# Mutations in a nanobody designed against a phage head morphogenesis domain

The starting design was a 114-residue nanobody (VHH) modelled against a phage head morphogenesis domain-containing protein from Candidatus Jettenia sp. AMX1. All structures and outcomes here reflect a computational model's view of the interface, and none was measured in the laboratory.

Target sequence: MADKEHKKYIQKLYKFFMENKDDRPYWQWIAIVDPSTCTQCKVLDGKVFYYNDPIWQKHLPPIHKGCRCRFRAYDHEDIKEKRLCVSKGEHYV

Starting nanobody: QVQLVESGGGLVQVGGSLRLSCVVSGSINDLYEIGWYRQAPGKRREMVADIESDGSPDYAGSVKGRFTISRDNAKKTSYLQMNNVKPEDTGVYYCRLPYKPTYWGQGTQVTVSS

Residues are numbered sequentially along each chain, without an antibody numbering scheme, and all mutations are in the nanobody.

In the starting model, CDR1 lay against a target helix, with N29 on the target's F16 and L31 on its Y9, K12, L13 and F16. The nanobody's acidic E33, D50, E52, D54 and D58 faced the target's basic R70, R72 and K82, and framework residue M47 rested on the target's E81. In CDR3, R96 paired with the target's D75 and D78, while P98, Y99 and K100 lay along its R24, F16, N20 and E19. Each design was made from, and compared with, the current lead, initially this starting design.

## E33D/S56E

E33 in CDR1 formed a salt bridge with the target's R72, and S56 in CDR2 hydrogen-bonded to its R70. Mutating both was predicted to leave binding about the same, so the lead was unchanged. D33 bridged the target's R24 as well as R72, whereas E56 found no stable partner. Nanobody D50 also came near the target's like-charged D78, and Y99 left N20. Gains and losses may have cancelled.

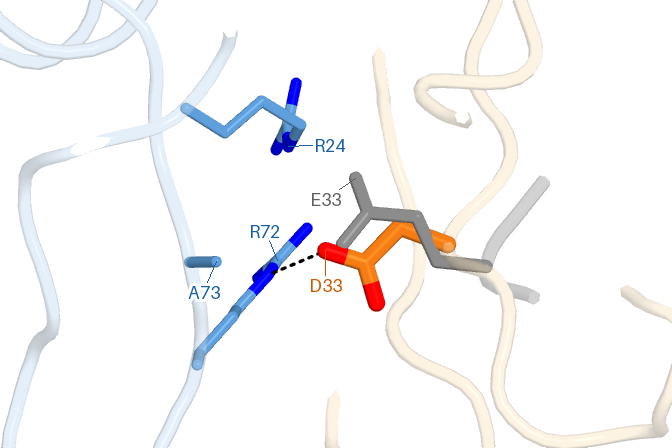
E33D near the target's R24, R72 and A73, with the old side chain gray, the new one orange and target residues blue. The close-ups each come from a single predicted structure, whose polar contacts are dashed; the text goes by what most predictions agree on, which may be fewer bonds.

## L31N

L31 in CDR1 packed against Y9, K12, L13 and F16 of the target helix. Asparagine here was predicted to impair binding severely, and the nanobody could no longer be placed with confidence. A polar amide probably made a poor substitute for leucine against this largely nonpolar surface.

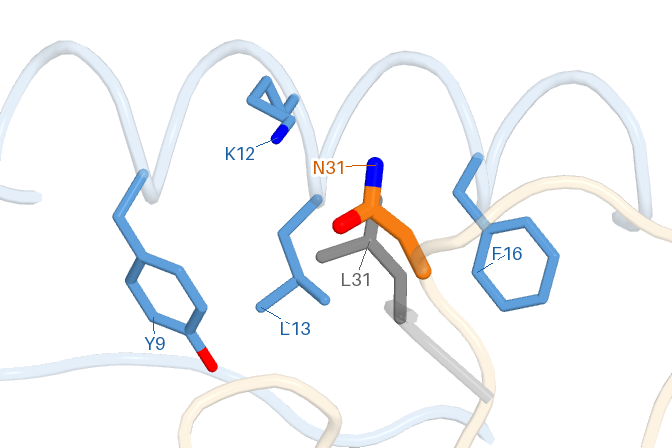
L31N beside the target's Y9, K12, L13 and F16.

## N29T

N29, also in CDR1, rested on the target's F16. The change to threonine was predicted to impair binding and gave no reliable pose. Branching close to the backbone may have suited the loop or the aromatic ring less well.

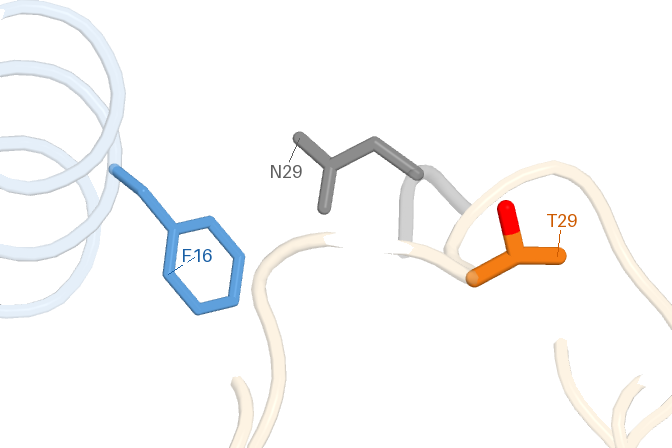
N29T beside the target's F16.

## P98A/P101R

In CDR3, P98 packed against the target's loop residue R24, and P101 only grazed its D23. The double mutation was predicted to improve binding and became the current lead. A98 kept the R24 contact, while R101 merely brushed N20 and D23. Nanobody E33 gained packing on R72 and K100 on F16, but N29 left F16, L31 left L13 and Y99 left N20. Removing the prolines may have let the loop settle differently, though neither mutation could be credited alone.

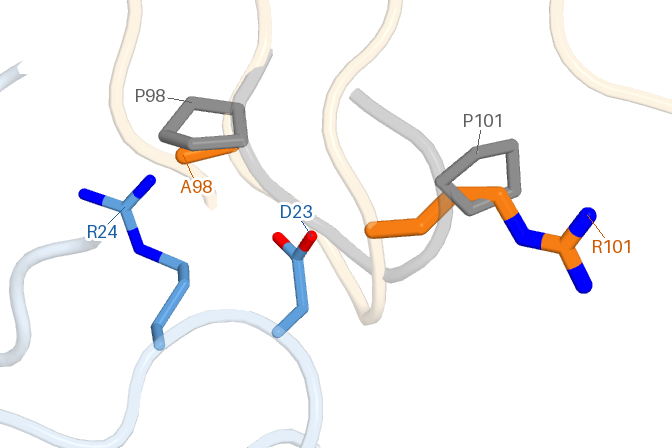
P98A/P101R with the target's D23 and R24.

## S56T

S56 hydrogen-bonded to R70 on a target strand. Threonine was predicted to improve binding, and this design took over as the current lead. T56 made the same hydrogen bond, so the contacts did not explain the gain. Its extra methyl group may have steadied CDR2 while preserving the hydroxyl that the earlier glutamate lacked.

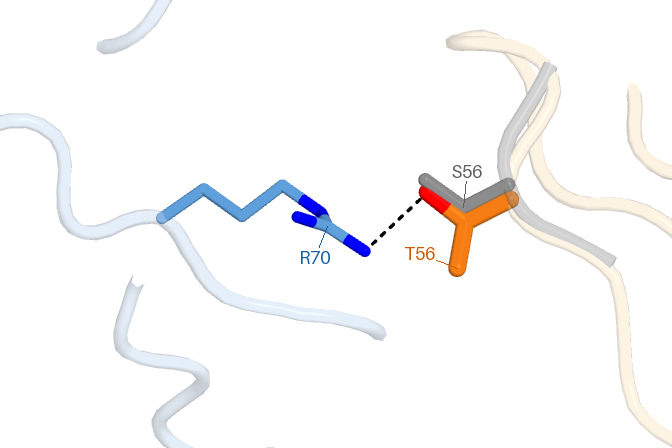
S56T next to the target's R70.

## L31S/A98W

In the current lead, L31 packed on the target's K12 and F16, and A98 on its R24. A large impairment of binding was predicted for this pair, and no dependable pose emerged. Serine removed most of a nonpolar side chain, while tryptophan added bulk where small residues had fitted. Either could have been responsible.

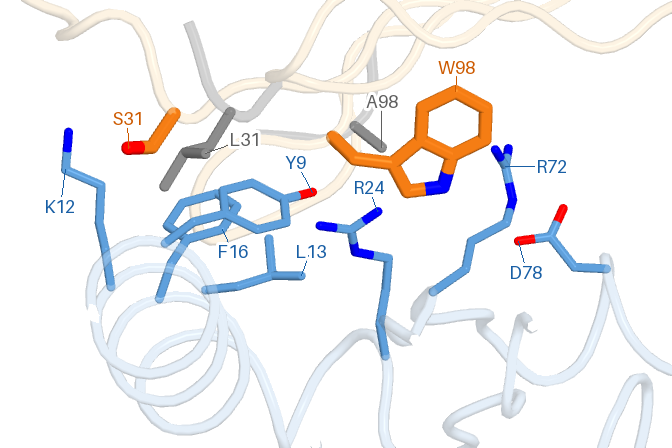
L31S/A98W among the target's Y9, K12, L13, F16, R24, R72 and D78.

## L31F/R96K

L31 lay on the target's K12 and F16, while R96 in CDR3 formed salt bridges with its D75 and D78, close to the like-charged R24. Together the mutations were predicted to impair binding. F31 nevertheless spread over Y9, K12, L13 and F16, K96 retained the arginine's partners, and nanobody Y37 gained contacts with the target's E77 and D78. The contacts therefore did not account for the decline. The ring may have fitted less comfortably, or lysine may have held the carboxylates less well than arginine.

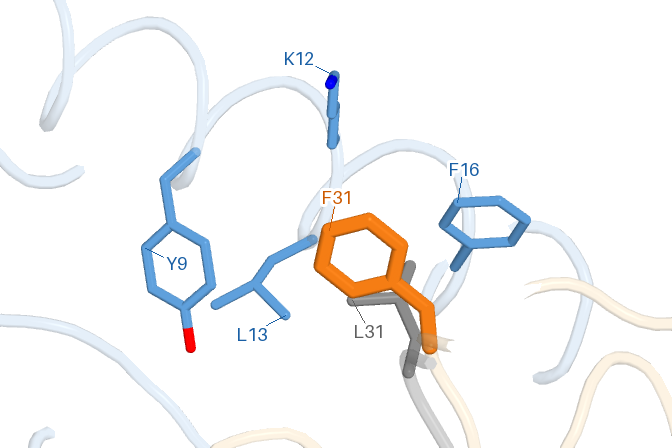
L31F against the target's Y9, K12, L13 and F16.

## Y99E

Y99 in CDR3 packed on the target's F16. Glutamate at this position was predicted to improve binding and was carried into a new lead. E99 still touched F16 and added a backbone hydrogen bond to N20. In CDR1, N29 returned to F16 and D30 formed a salt bridge with the target's K12, while K100 in CDR3 lost its F16 contact. Removing the bulky ring may have allowed both loops to sit better around the helix.

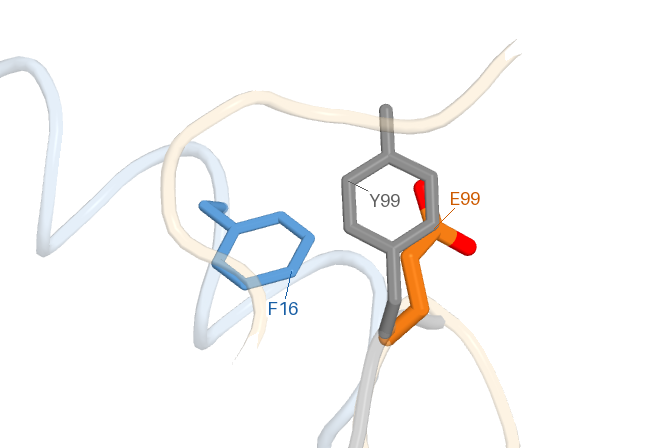
Y99E beside the target's F16.

## L31S

L31 now contacted the target's K12, L13 and F16. Serine, this time on its own, was predicted to impair binding sharply, leaving the placement uncertain. The small polar side chain presumably could not cover the patch. This suggested that L31S could have accounted for the earlier L31S/A98W result, leaving the effect of tryptophan unknown.

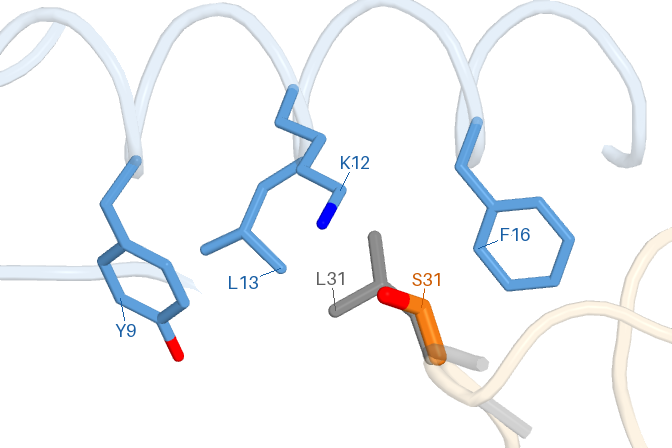
L31S laid onto the earlier design's pose, with the target's Y9, K12, L13 and F16.

## L31I

The same leucine, on the target's K12, L13 and F16, was exchanged for its isomer. Isoleucine was predicted to impair binding greatly, and the model settled on no convincing arrangement. Since size and hydrophobicity were preserved, shape probably mattered too: isoleucine branches nearer the backbone than leucine does.

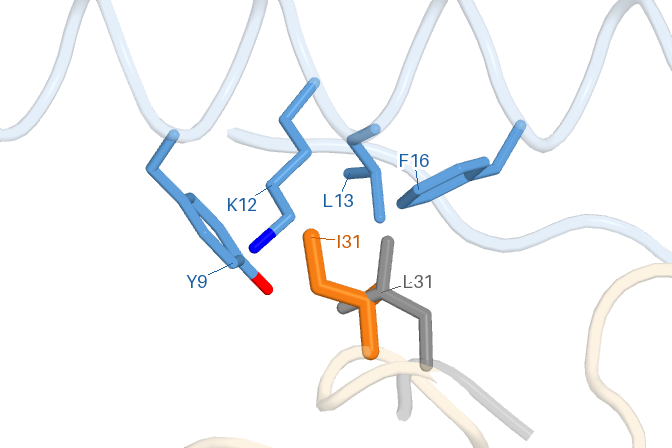
L31I with the target's Y9, K12, L13 and F16.

## E52R/D54S

In CDR2, E52 formed salt bridges with the target's R70 and R72 and packed on R72, while D54 paired with R70. These mutations were predicted to impair binding heavily and yielded no trustworthy pose. Together they removed acidic partners and put a positive charge opposite the target's arginines, a likely source of repulsion.

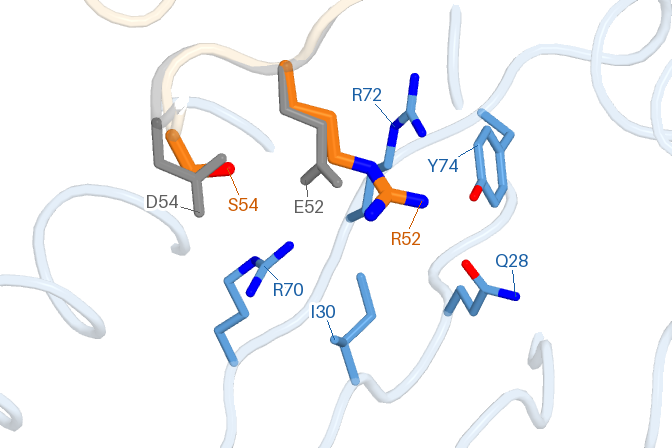
E52R/D54S laid onto the earlier design's pose, near the target's Q28, I30, R70, R72 and Y74.

## N29T/L31A

N29 and L31 both touched the target's F16, and L31 also reached K12 and L13. The prediction for the pair was strongly impaired binding, with the pose unresolved. N29T had already fared poorly alone, and alanine probably left much of the helix patch uncovered, but their shares could not be separated.

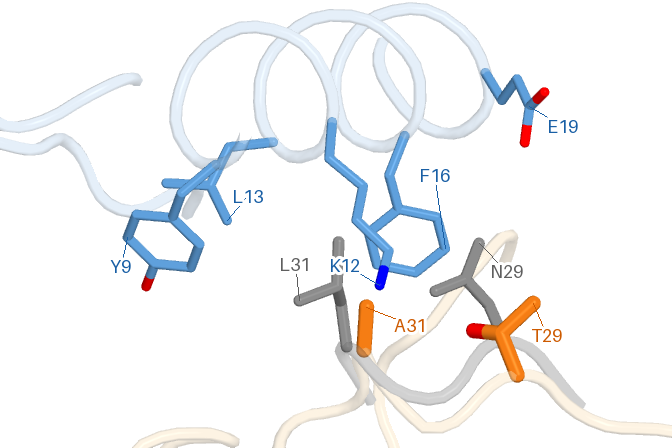
N29T/L31A laid onto the earlier design's pose, with the target's Y9, K12, L13, F16 and E19.

## N29K

N29 packed on the target's F16 in the current lead. Lysine was predicted to impair binding severely, and no confident placement was found despite the nearby acidic E19 of the target. Taken with N29T, this suggested that asparagine's particular shape or backbone preferences suited this part of CDR1.

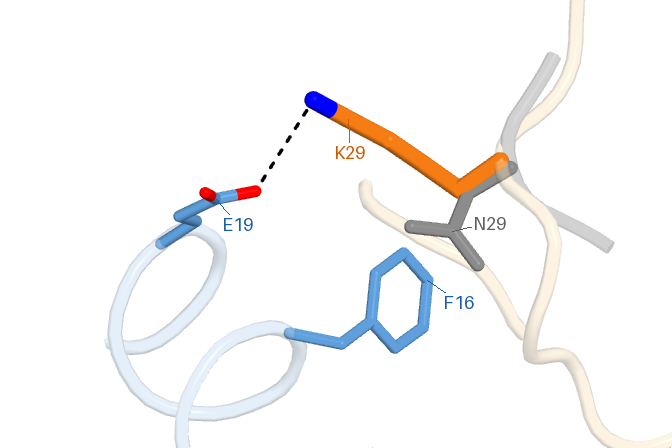
N29K near the target's F16 and E19.

## E52D

E52 bridged the target's R70 and R72 and lay against R72. Shortening it to aspartate was predicted to impair binding. D52 kept the R70 salt bridge and the packing on R72 but lost the R72 salt bridge, and a new pairing of nanobody K100 with the target's E19 did not compensate. Glutamate's extra methylene probably supplied the reach to engage both arginines.

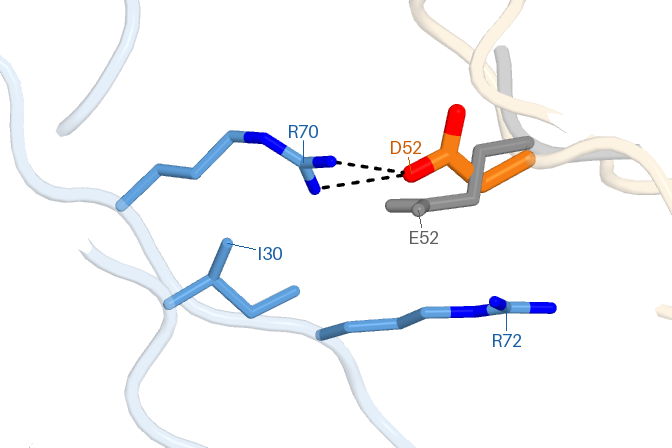
E52D with the target's I30, R70 and R72.

## R96G

R96 paired with the target's D75 and D78, although it sat close to R24. With glycine in its place, binding was predicted to be far weaker, and the model lost confidence in the pose. The salt bridges probably outweighed any repulsion from R24, and glycine may also have loosened the base of CDR3.

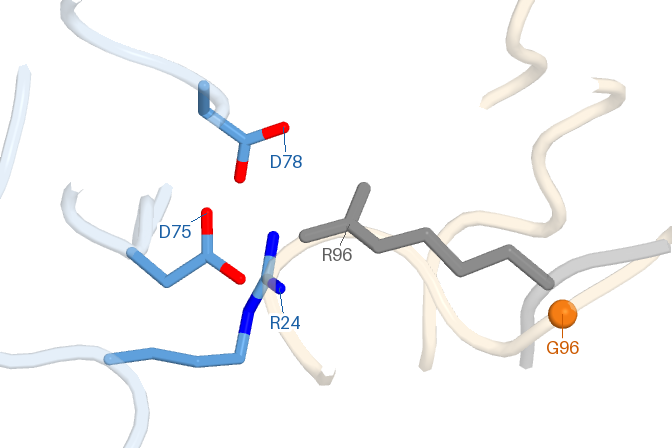
R96G laid onto the earlier design's pose, with the target's R24, D75 and D78.

## Y32E/E99Q

Y32 in CDR1 made only glancing contact with the target's F16, while E99 packed on F16 and hydrogen-bonded to N20 through the backbone. The combination was predicted to impair binding greatly, and no well-defined complex resulted. Y32 may have supported the nanobody's own loops, or the charge of E99 may have mattered, but this design could not distinguish the two.

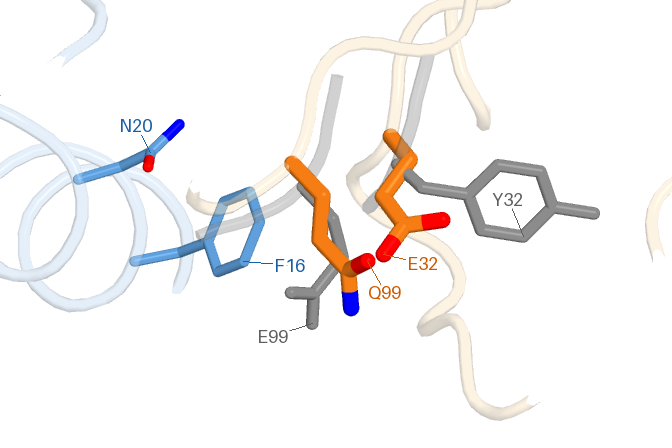
Y32E/E99Q near the target's F16 and N20.

## Y32W/T102V

Y32 brushed the target's F16, and T102 in CDR3 hydrogen-bonded to its D23 through both backbone and side chain. This design was predicted to impair binding by a wide margin. W32 made no lasting target contact, and V102 only skimmed D23, R24 and D75. Nanobody E33 also lost its packing on R72, E99 left F16, and R96 moved away from R24. Valine lacks threonine's hydroxyl, which plausibly cost the hold on D23, although tryptophan may also have disturbed the loops.

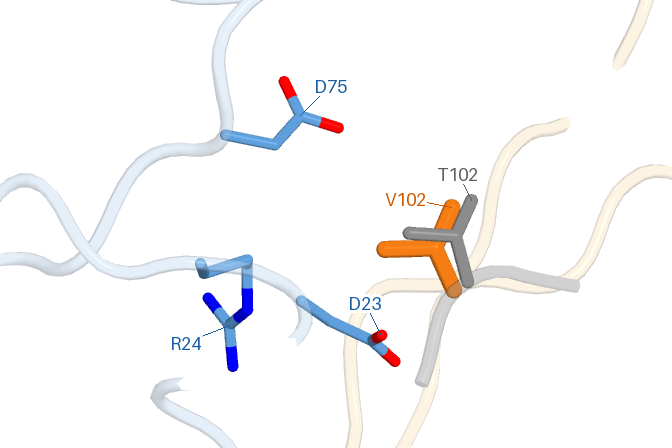
T102V with the target's D23, R24 and D75.

## The resulting design

The best design overall carried S56T/P98A/Y99E/P101R and was predicted to bind far better than the starting design, with moderate confidence in its interface. Its model included a salt bridge from framework R45 to the target's E77, but showed no steady target contact for T56 or R101.

Final nanobody: QVQLVESGGGLVQVGGSLRLSCVVSGSINDLYEIGWYRQAPGKRREMVADIESDGTPDYAGSVKGRFTISRDNAKKTSYLQMNNVKPEDTGVYYCRLAEKRTYWGQGTQVTVSS

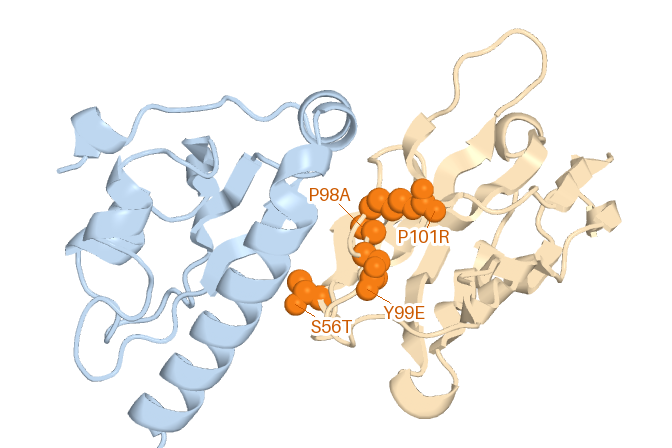
The whole final complex, with the target pale blue, the nanobody pale orange and side chains that differ from the start as orange spheres.

## What the predictions favored

Against the target's K12, L13 and F16, the predictions favored leucine at nanobody position 31 and asparagine at 29, with D30 pairing with K12. Every design that replaced L31 or N29 fared worse, even with isoleucine at 31.

Opposite the target's R70, R72 and K82, the favored surface was acidic, built from E33, D50, E52, D54 and D58. Position 52 did best with glutamate's full length, and threonine was preferred to serine at 56.

In CDR3, the predictions favored arginine at 96 for the target's D75 and D78, and glutamate over tyrosine at 99 beside F16 and N20. A98 and R101 were favored as a pair. Keeping Y32 and the D23-bonding T102 also appeared prudent, although neither was mutated alone. The changes to avoid were reshaping the CDR1 contact with the helix, removing acids or adding positive charge opposite the target's arginines, and stripping the basic side chain from position 96.